The target is an AraC family transcriptional regulator from Fodinibius.

Target sequence: MQEKKYCYKPIHLKLSLNILKKNLKQITSVQDWARYMGYSRSYFSTSFSEHFGETPYKCLCRVRYTQLHKATLQYPYKTSRAIAAEIGLKDEQALYKFLKRHYETNFTELREKLLYDKEYNN

Starting nanobody, numbered sequentially along the chain: QVQLVESGGGSVQAGGSLRLSCAASGNFALIDTMGWFRQAPGKEREGVAALSVEVGLTYYADSVKGRFTVSLDNAKNTVYLQMNSLKPEDTALYYCAATNRPLVFPPLDSSKYDYWGQGTQVTVSA

This is the structural model for those sequences.
């Protein structure tokens, strides 16, 4: 059953990763994530960092990167635009910038490596 | 905080098999990758096998490929290393390790791992 995107009652911070993973296409920012959890952005950012020991932004990037790997392996022939949507990025330029900034790579290289590693090591 | 406990080590003759287990406890939800490392006396620690928990990809050192298999039981938060066709050069102290780092290559680089077990001894006699 689908519910409203906002939660009116705060959700316990320990469930932050569960909420993010379930709603990754719709949670495009820390602001969105805080809204899904029922907190203001400032309260969420401070409380998340105290609870987990890393910023919500770093965690969001990490979850996106992991989901990118999953989506690439599940849909090896999807375009970079379609793959960007799977991880809550608006377009292929956003995907390019995300990979370049945080992981010093691009989607073509990442896809080739993932498919090779799947074939060679599995 | 994550704690790792290895078991299943022992002595076996060349050609034999052993299965190592690594039970993880604590804040396991943050772990992205688990790995097996080994260190023989007088040598540097080397990567043996690794597994991406969320993605499910596995990685092996060339020296063990085809003989060793890493696997995960998510319900028990336990990683296994099935070691077949064991050779005397496989003799070492085997460590389980884990990290919350993203899926970054190379996965057999020990500097990428934050949590370590105490090790379990594997001895393979000729």
């Amino acid at each position: 059953m689908q519910e409203k995107k906002y939660c009116y009652k705060p959700i316990h911070l320990k469930l932050s990763l569960n909420i993010l993973k379930k709603n990754l296409k719709q949670i495009t920012s820390v602001q969105d994530w805080a809204r899904y959890m029922g907190y203001s952005r400032s309260y969420f950012s401070t409380s998340f960092s105290e609870h987990f020991g890393e910023t919500p932004y770093k965690c969001l990037c990490r979850v996106r990167y992991t989901q990118l790997h999953k989506a690439t392996l599940q849909y090896p022939y999807k375009t970079s635009r379609a793959i960007a949507a799977e991880i809550g990025l608006k377009d292929e330029q956003a995907l390019y910038k995300f990979l370049k900034r945080h992981y010093e790579t691009n989607f073509t290289e990442l896809r080739e490596k993932l498919l090779y590693d799947k074939e060679y090591n599995n | 905080q994550v704690q790792l406990v290895e078991s299943g080590g022992g002595s076996v003759q060349a050609g034999g098999s052993l299965r190592l287990s690594c039970a993880a406890s604590g804040n396991f939800a943050l772990i992205d990758t688990m790995g097996w490392f080994r260190q023989a006396p007088g040598k540097e620690r080397e990567g043996v096998a690794a597994l991406s928990v969320e993605v499910g990809l596995t990685y092996y050192a060339d020296s063990v490929k085809g003989r060793f298999t890493v696997s995960l039981d998510n319900a028990k938060n336990t990683v296994y290393l099935q070691m077949n066709s064991l050779k005397p050069e496989d003799t070492a102290l085997y460590y389980c390790a884990a990290t919350n780092r993203p899926l970054v290559f190379p996965p057999l680089d020990s500097s990428k791992y934050d949590y370590w077990g105490q090790g379990t001894q594997v001895t393979v006699s000729a």

All structures and effects on binding described here are computed predictions rather than measurements.

Q: What does Asn100Thr/Pro102Glu/Leu103His do in the binder's CDR3?

A: Computed binding falls sharply, and the starting design stays. Pro102 lay against target Arg62, Tyr65 and Tyr103, Leu103 contacted target Tyr65 and His69, and Asn100 grazed Arg62. The mutant cannot be placed reliably, and no single edit can be blamed.

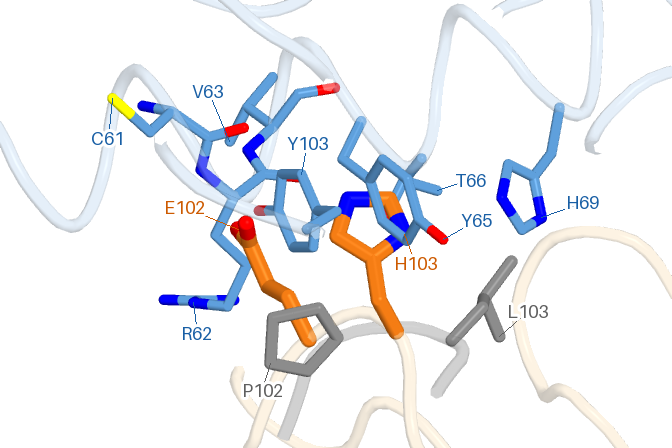
Pro102Glu/Leu103His overlaid on the earlier pose near target Arg62, Tyr65 and His69, with old side chains gray, new ones orange and target residues blue. Here and below, any dashes link polar atoms that lie close in one sampled model; some don't hold up in repeat predictions, and the text doesn't count them.

Q: How does Pro102Asn fare alone?

A: It ranks better and is carried forward. Asparagine keeps proline's packing and adds hydrogen bonds to target Thr66 and Tyr103. These probably outweigh the lost contact between binder Phe105 and target Asp117.

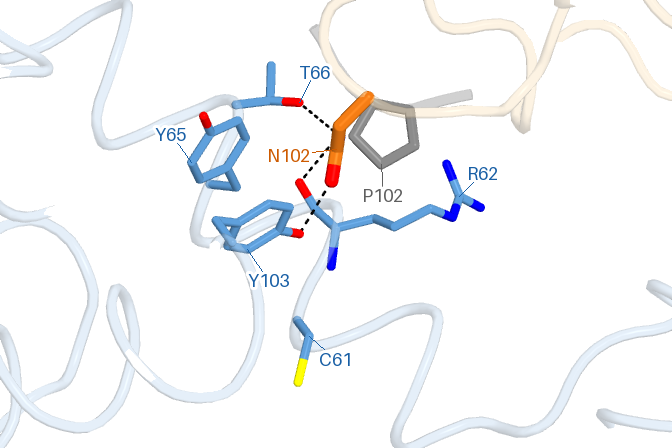
Pro102Asn among target Arg62, Tyr65, Thr66 and Tyr103.

Q: What follows from Leu30Phe/Leu57Trp, in CDR1 and CDR2?

A: The mutant is predicted to bind far more weakly and is dropped. Leu30 rested on target Leu17 and Phe52, and Leu57 on target Leu73 and Lys118. Larger rings may crowd these patches, though no dependable structure confirms it.

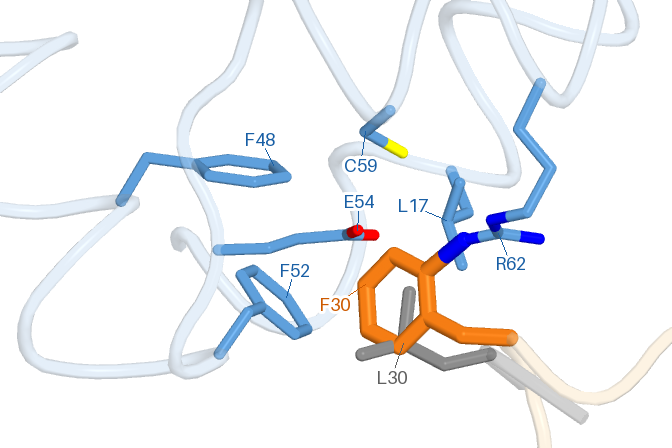
Leu30Phe beside target Leu17 and Phe52.

Q: What about Thr58Ser/Asn102Tyr, in CDR2 and CDR3?

A: It ranks far below the best design so far. Thr58 hydrogen-bonded to target Asn121 and Asn122, and Asn102 to target Thr66 and Tyr103. Serine keeps a hydroxyl, so the bulky tyrosine seems the likelier problem, but the new contacts are uncertain.

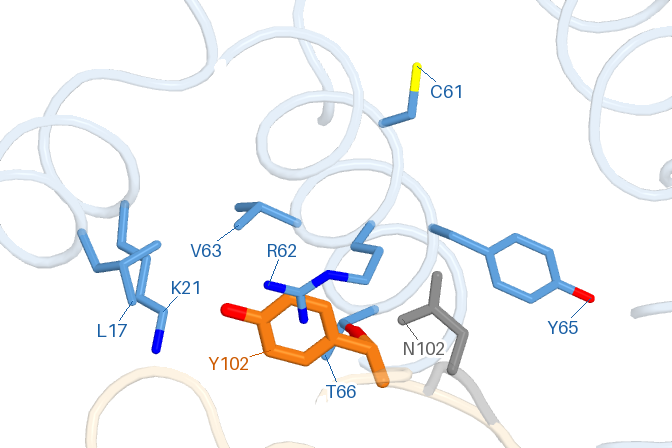
Asn102Tyr near target Arg62, Tyr65 and Thr66.

Q: How does the complex respond to Gly56Asn/Tyr59Gly in CDR2?

A: The pair is predicted to destabilize it greatly. Gly56 only brushed target Asn122, while Tyr59 leaned on target Asp117. No clear binding arrangement remains, perhaps because the ring is gone or because moving a glycine reshapes the loop.

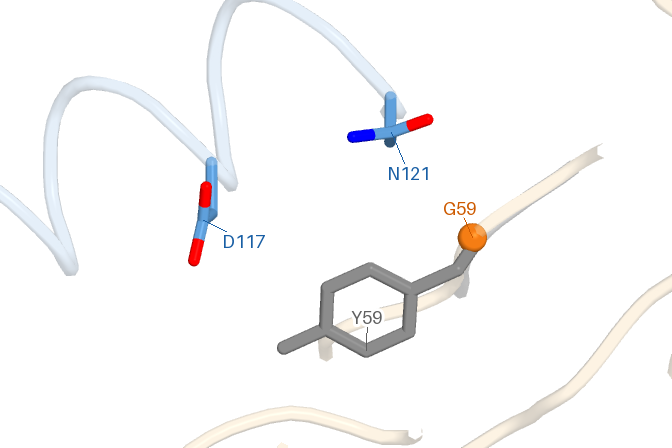
Tyr59Gly overlaid on the earlier pose by target Asp117 and Asn121.

Q: Where does Thr58Tyr/Leu103Asn rank?

A: Far worse, with no trustworthy placement. Binder Leu103 makes only glancing contact with target Tyr65 in the best design so far. Suspicion therefore leans toward position 58, where tyrosine probably cannot reproduce threonine's short reach to target Asn121 and Asn122, but neither edit is isolated.

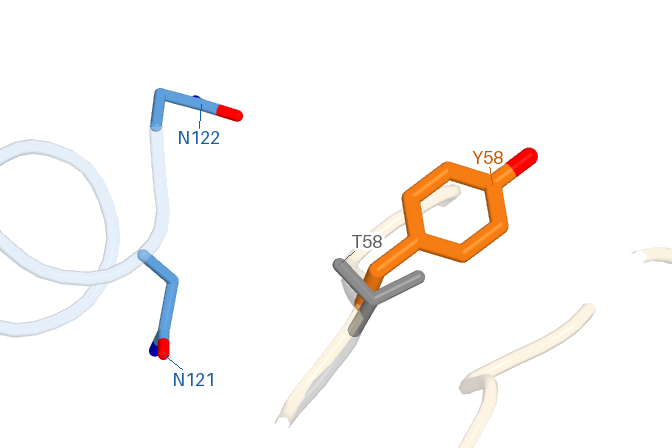
Thr58Tyr beside target Asn121 and Asn122.

Q: What is the effect of Asn100Asp/Phe105Trp in CDR3?

A: Computed binding goes down steeply, and the pair is discarded. Asn100's backbone hydrogen-bonded to target Arg62, and Phe105 lay against target Lys113. An acid near arginine and a larger ring along lysine both look reasonable, so the old contacts do not explain the result, and the new ones are unresolved.

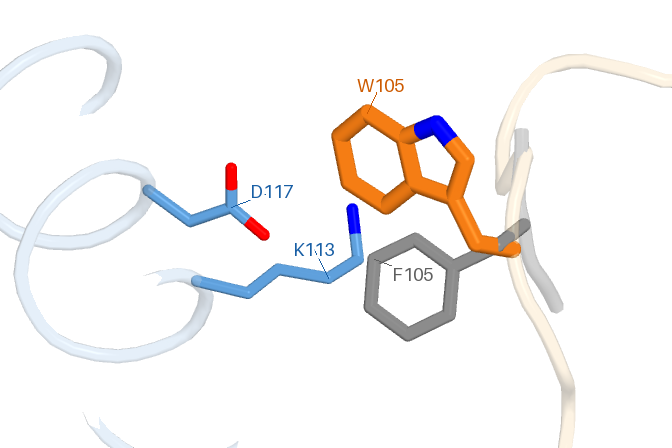
Phe105Trp overlaid on the earlier pose near target Lys113 and Asp117.

Q: What does Asn102Tyr do by itself?

A: It is predicted to bind much more weakly, with no settled pose. Tyrosine is thus enough to cause a large loss without Thr58Ser. Its ring probably cannot fit where asparagine nestled among target Arg62, Tyr65, Thr66 and Tyr103.

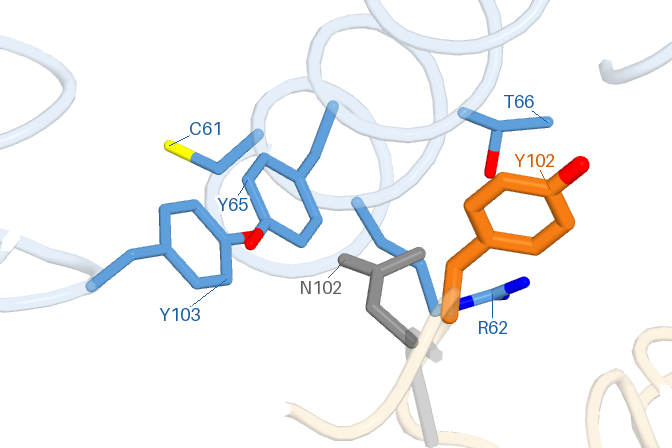
Asn102Tyr among target Arg62, Tyr65, Thr66 and Tyr103.

Q: How does Asn27Phe/Phe105Lys, in CDR1 and CDR3, compare?

A: This mutant ranks far worse. Asn27 only skimmed target His51 and Phe52, while Phe105 rested on target Lys113. A lysine there could repel Lys113, although the unreliable pose and the second edit leave this a guess.

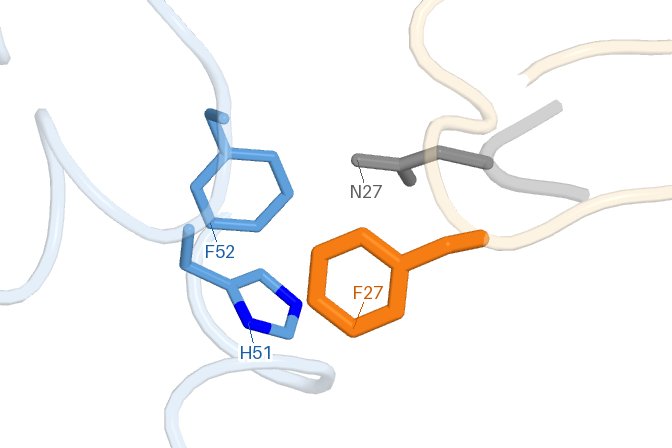
Asn27Phe overlaid on the earlier pose by target His51 and Phe52.

Q: What happens with Asn102Arg/Leu103Ile?

A: The edits are predicted to destabilize the complex severely, leaving its geometry uncertain. Isoleucine is a modest change to a residue hardly touching target Tyr65. Arginine replaces a compact hydrogen-bonding group with a long, positive chain beside target Arg62, plausibly bringing crowding and repulsion.

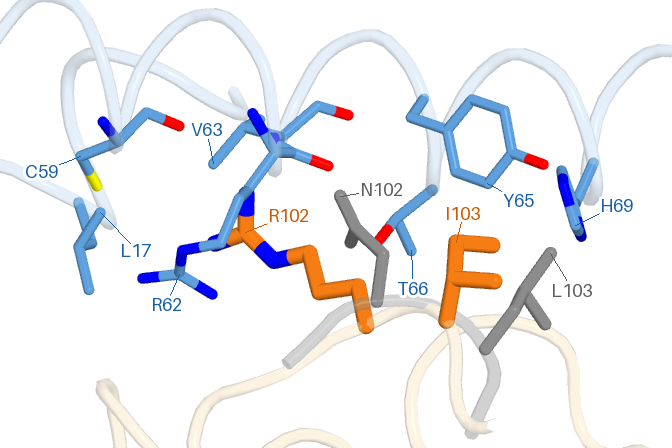
Asn102Arg/Leu103Ile overlaid on the earlier pose near target Arg62, Tyr65 and Thr66.

Q: What comes of Asn100Arg/Arg101Glu in CDR3?

A: The mutant is predicted to bind more tightly and becomes the best design so far. Arg100 keeps the backbone hydrogen bond to target Arg62 and packs against it despite their like charges. It also gains a salt bridge to target Glu54 and a hydrogen bond to the backbone of target Phe52. Arg101 had no stable contact, whereas Glu101 grazes target Lys58 and Arg62 and may offset their charge.

Nearby, binder Asn102 loses its packing against target Arg62 and trades its hydrogen bond to target Tyr103 for one to His69. Binder Val104 gains packing against target His69 and Leu110. The benefit cannot be divided between the two edits.

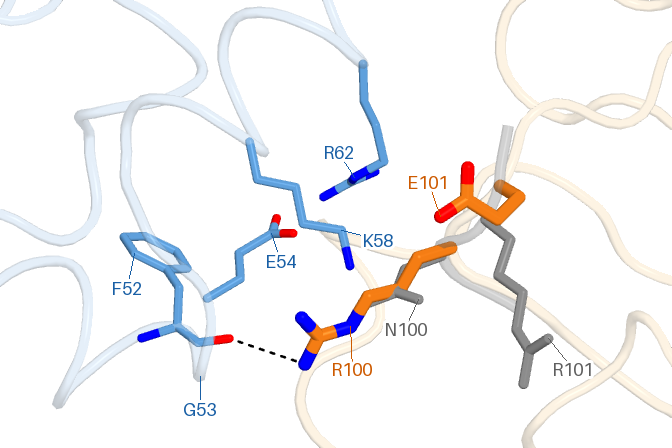
Asn100Arg/Arg101Glu near target Phe52, Glu54, Lys58 and Arg62.

Q: How does Leu30Glu/Leu57Ser/Val104Tyr, spanning all three CDRs, fare?

A: Computed binding drops a long way, and no convincing pose emerges. Polar residues replace the leucines that covered target Leu17, Phe52 and Leu73, probably costing hydrophobic packing. Tyrosine may also overfill valine's place among target Tyr65, His69, Leu110 and Lys113.

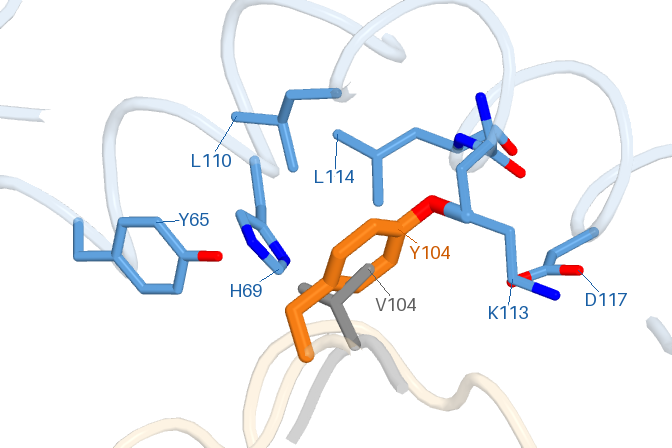
Val104Tyr among target Tyr65, His69, Leu110 and Lys113.

Q: And Asn27Arg/Tyr59Val/Asn102Phe?

A: It ranks far worse and cannot be positioned with confidence. Asn27 made little contact, but Tyr59 lay against target Asp117 and Asn121, and Asn102 hydrogen-bonded to target Thr66 and His69. Phenylalanine may crowd position 102 as tyrosine seemed to, though the other edits could contribute.

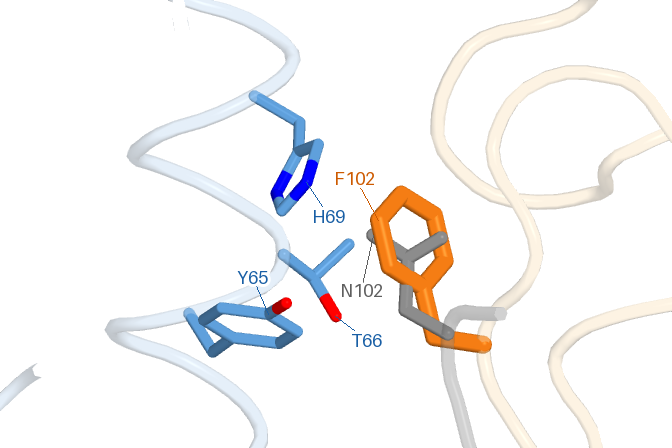
Asn102Phe beside target Tyr65, Thr66 and His69.

Q: What does Asn102Ile do alone?

A: Computed binding is about unchanged, so Asn102 stays. Isoleucine exchanges the hydrogen bonds for packing against target Tyr65, Thr66 and His69. Binder Asp32 and Phe105 gain contacts with target Thr66 and Asp117, respectively, while binder Val55 and Val104 lose some packing. Size appears to matter more than polarity here.

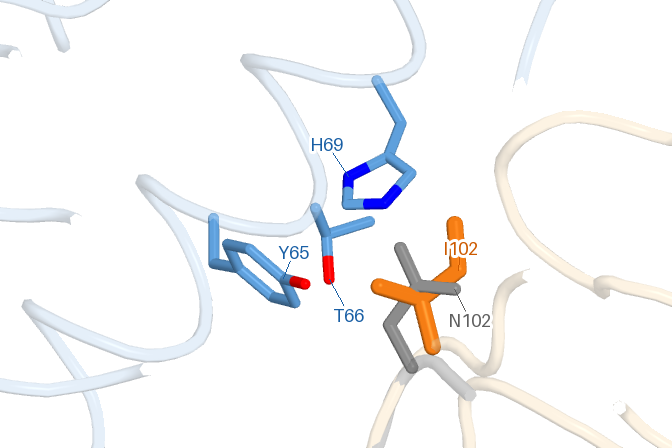
Asn102Ile beside target Tyr65, Thr66 and His69.

Q: What results from the binder edits Glu54Met/Arg100Asn/Val104Leu?

A: Much weaker binding is predicted, without a reliable structure. Methionine cannot form binder Glu54's salt bridges to target Lys21 and Lys70, and reverting Arg100 removes the bridge to the target's own Glu54. Lost charge pairing is a plausible cause, though leucine may also fit valine's site poorly.

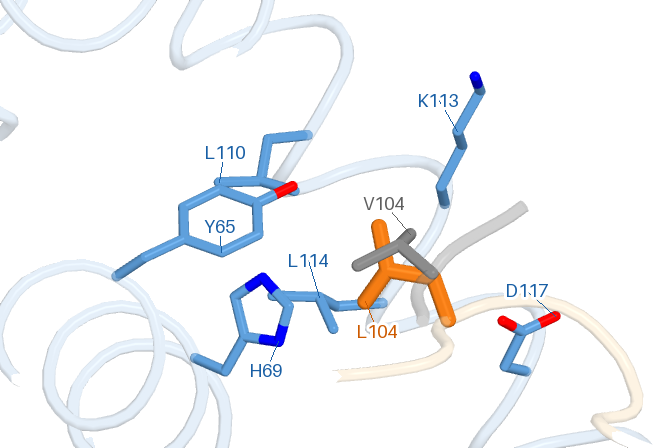
Val104Leu among target Tyr65, His69, Leu110 and Lys113.

Q: How does Ser52Gly/Phe105Trp/Pro106Lys, in CDR2 and CDR3, compare?

A: It ranks far better, and all three edits are kept. Phe105 had come to touch target Lys113 only lightly. Trp105 hydrogen-bonds to target Tyr65 and spreads across target Thr105, Glu109, Leu110 and Lys113, as suits a broad ring with an NH donor. Binder Arg100 adds packing against target Glu54, while binder Tyr60, Asp62 and Val104 lose contacts with target Asn121, Tyr120 and Leu110, respectively.

Binder positions 52 and 106 make no lasting contact before or after. Yet the same tryptophan ranked far worse alongside Asn100Asp in an earlier design, so its value probably depends on its surroundings, perhaps including loop freedom from Gly52 or the loss of Pro106.

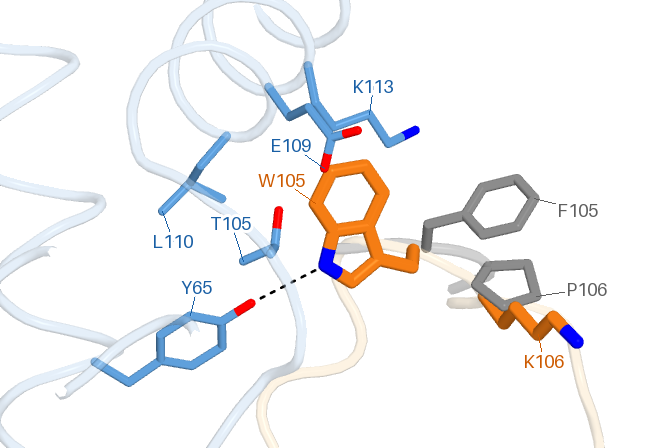
Phe105Trp/Pro106Lys near target Tyr65, Thr105, Glu109, Leu110 and Lys113.

The best design overall carries Ser52Gly/Asn100Arg/Arg101Glu/Pro102Asn/Phe105Trp/Pro106Lys and is predicted to bind far more tightly than the start, with a confidently modelled interface.

Final sequence: QVQLVESGGGSVQAGGSLRLSCAASGNFALIDTMGWFRQAPGKEREGVAALGVEVGLTYYADSVKGRFTVSLDNAKNTVYLQMNSLKPEDTALYYCAATRENLVWKPLDSSKYDYWGQGTQVTVSA

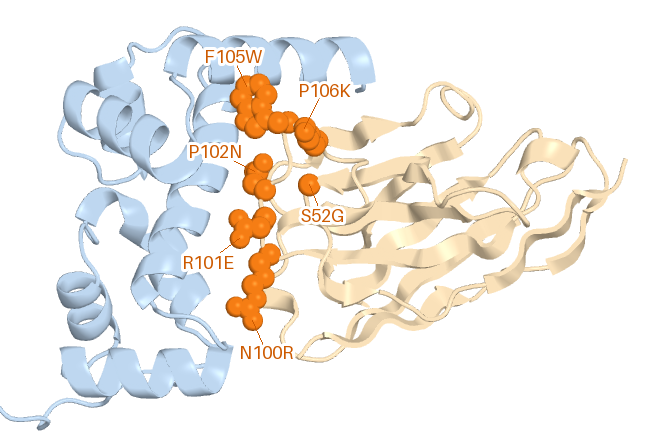
The final complex, with the target pale blue, the binder pale orange and changed side chains as orange spheres.

In the binder's CDR3, the predictions favor Arg100, paired with Glu101, reaching target Glu54; a compact asparagine or isoleucine at 102 beside target Thr66 and His69; valine at 104; and Trp105, accompanied by Gly52 and Lys106, between target Tyr65 and Lys113. Elsewhere they favor keeping Leu30 and Leu57 on their hydrophobic patches, Glu54 between target Lys21 and Lys70, Thr58 bonded to the target's terminal asparagines, and Tyr59 against target Asp117, although these were changed only in combinations. They argue most clearly against tyrosine at 102, and more tentatively against other bulky or charged residues there, polar or larger replacements for Leu30 and Leu57, and removal of the salt bridges.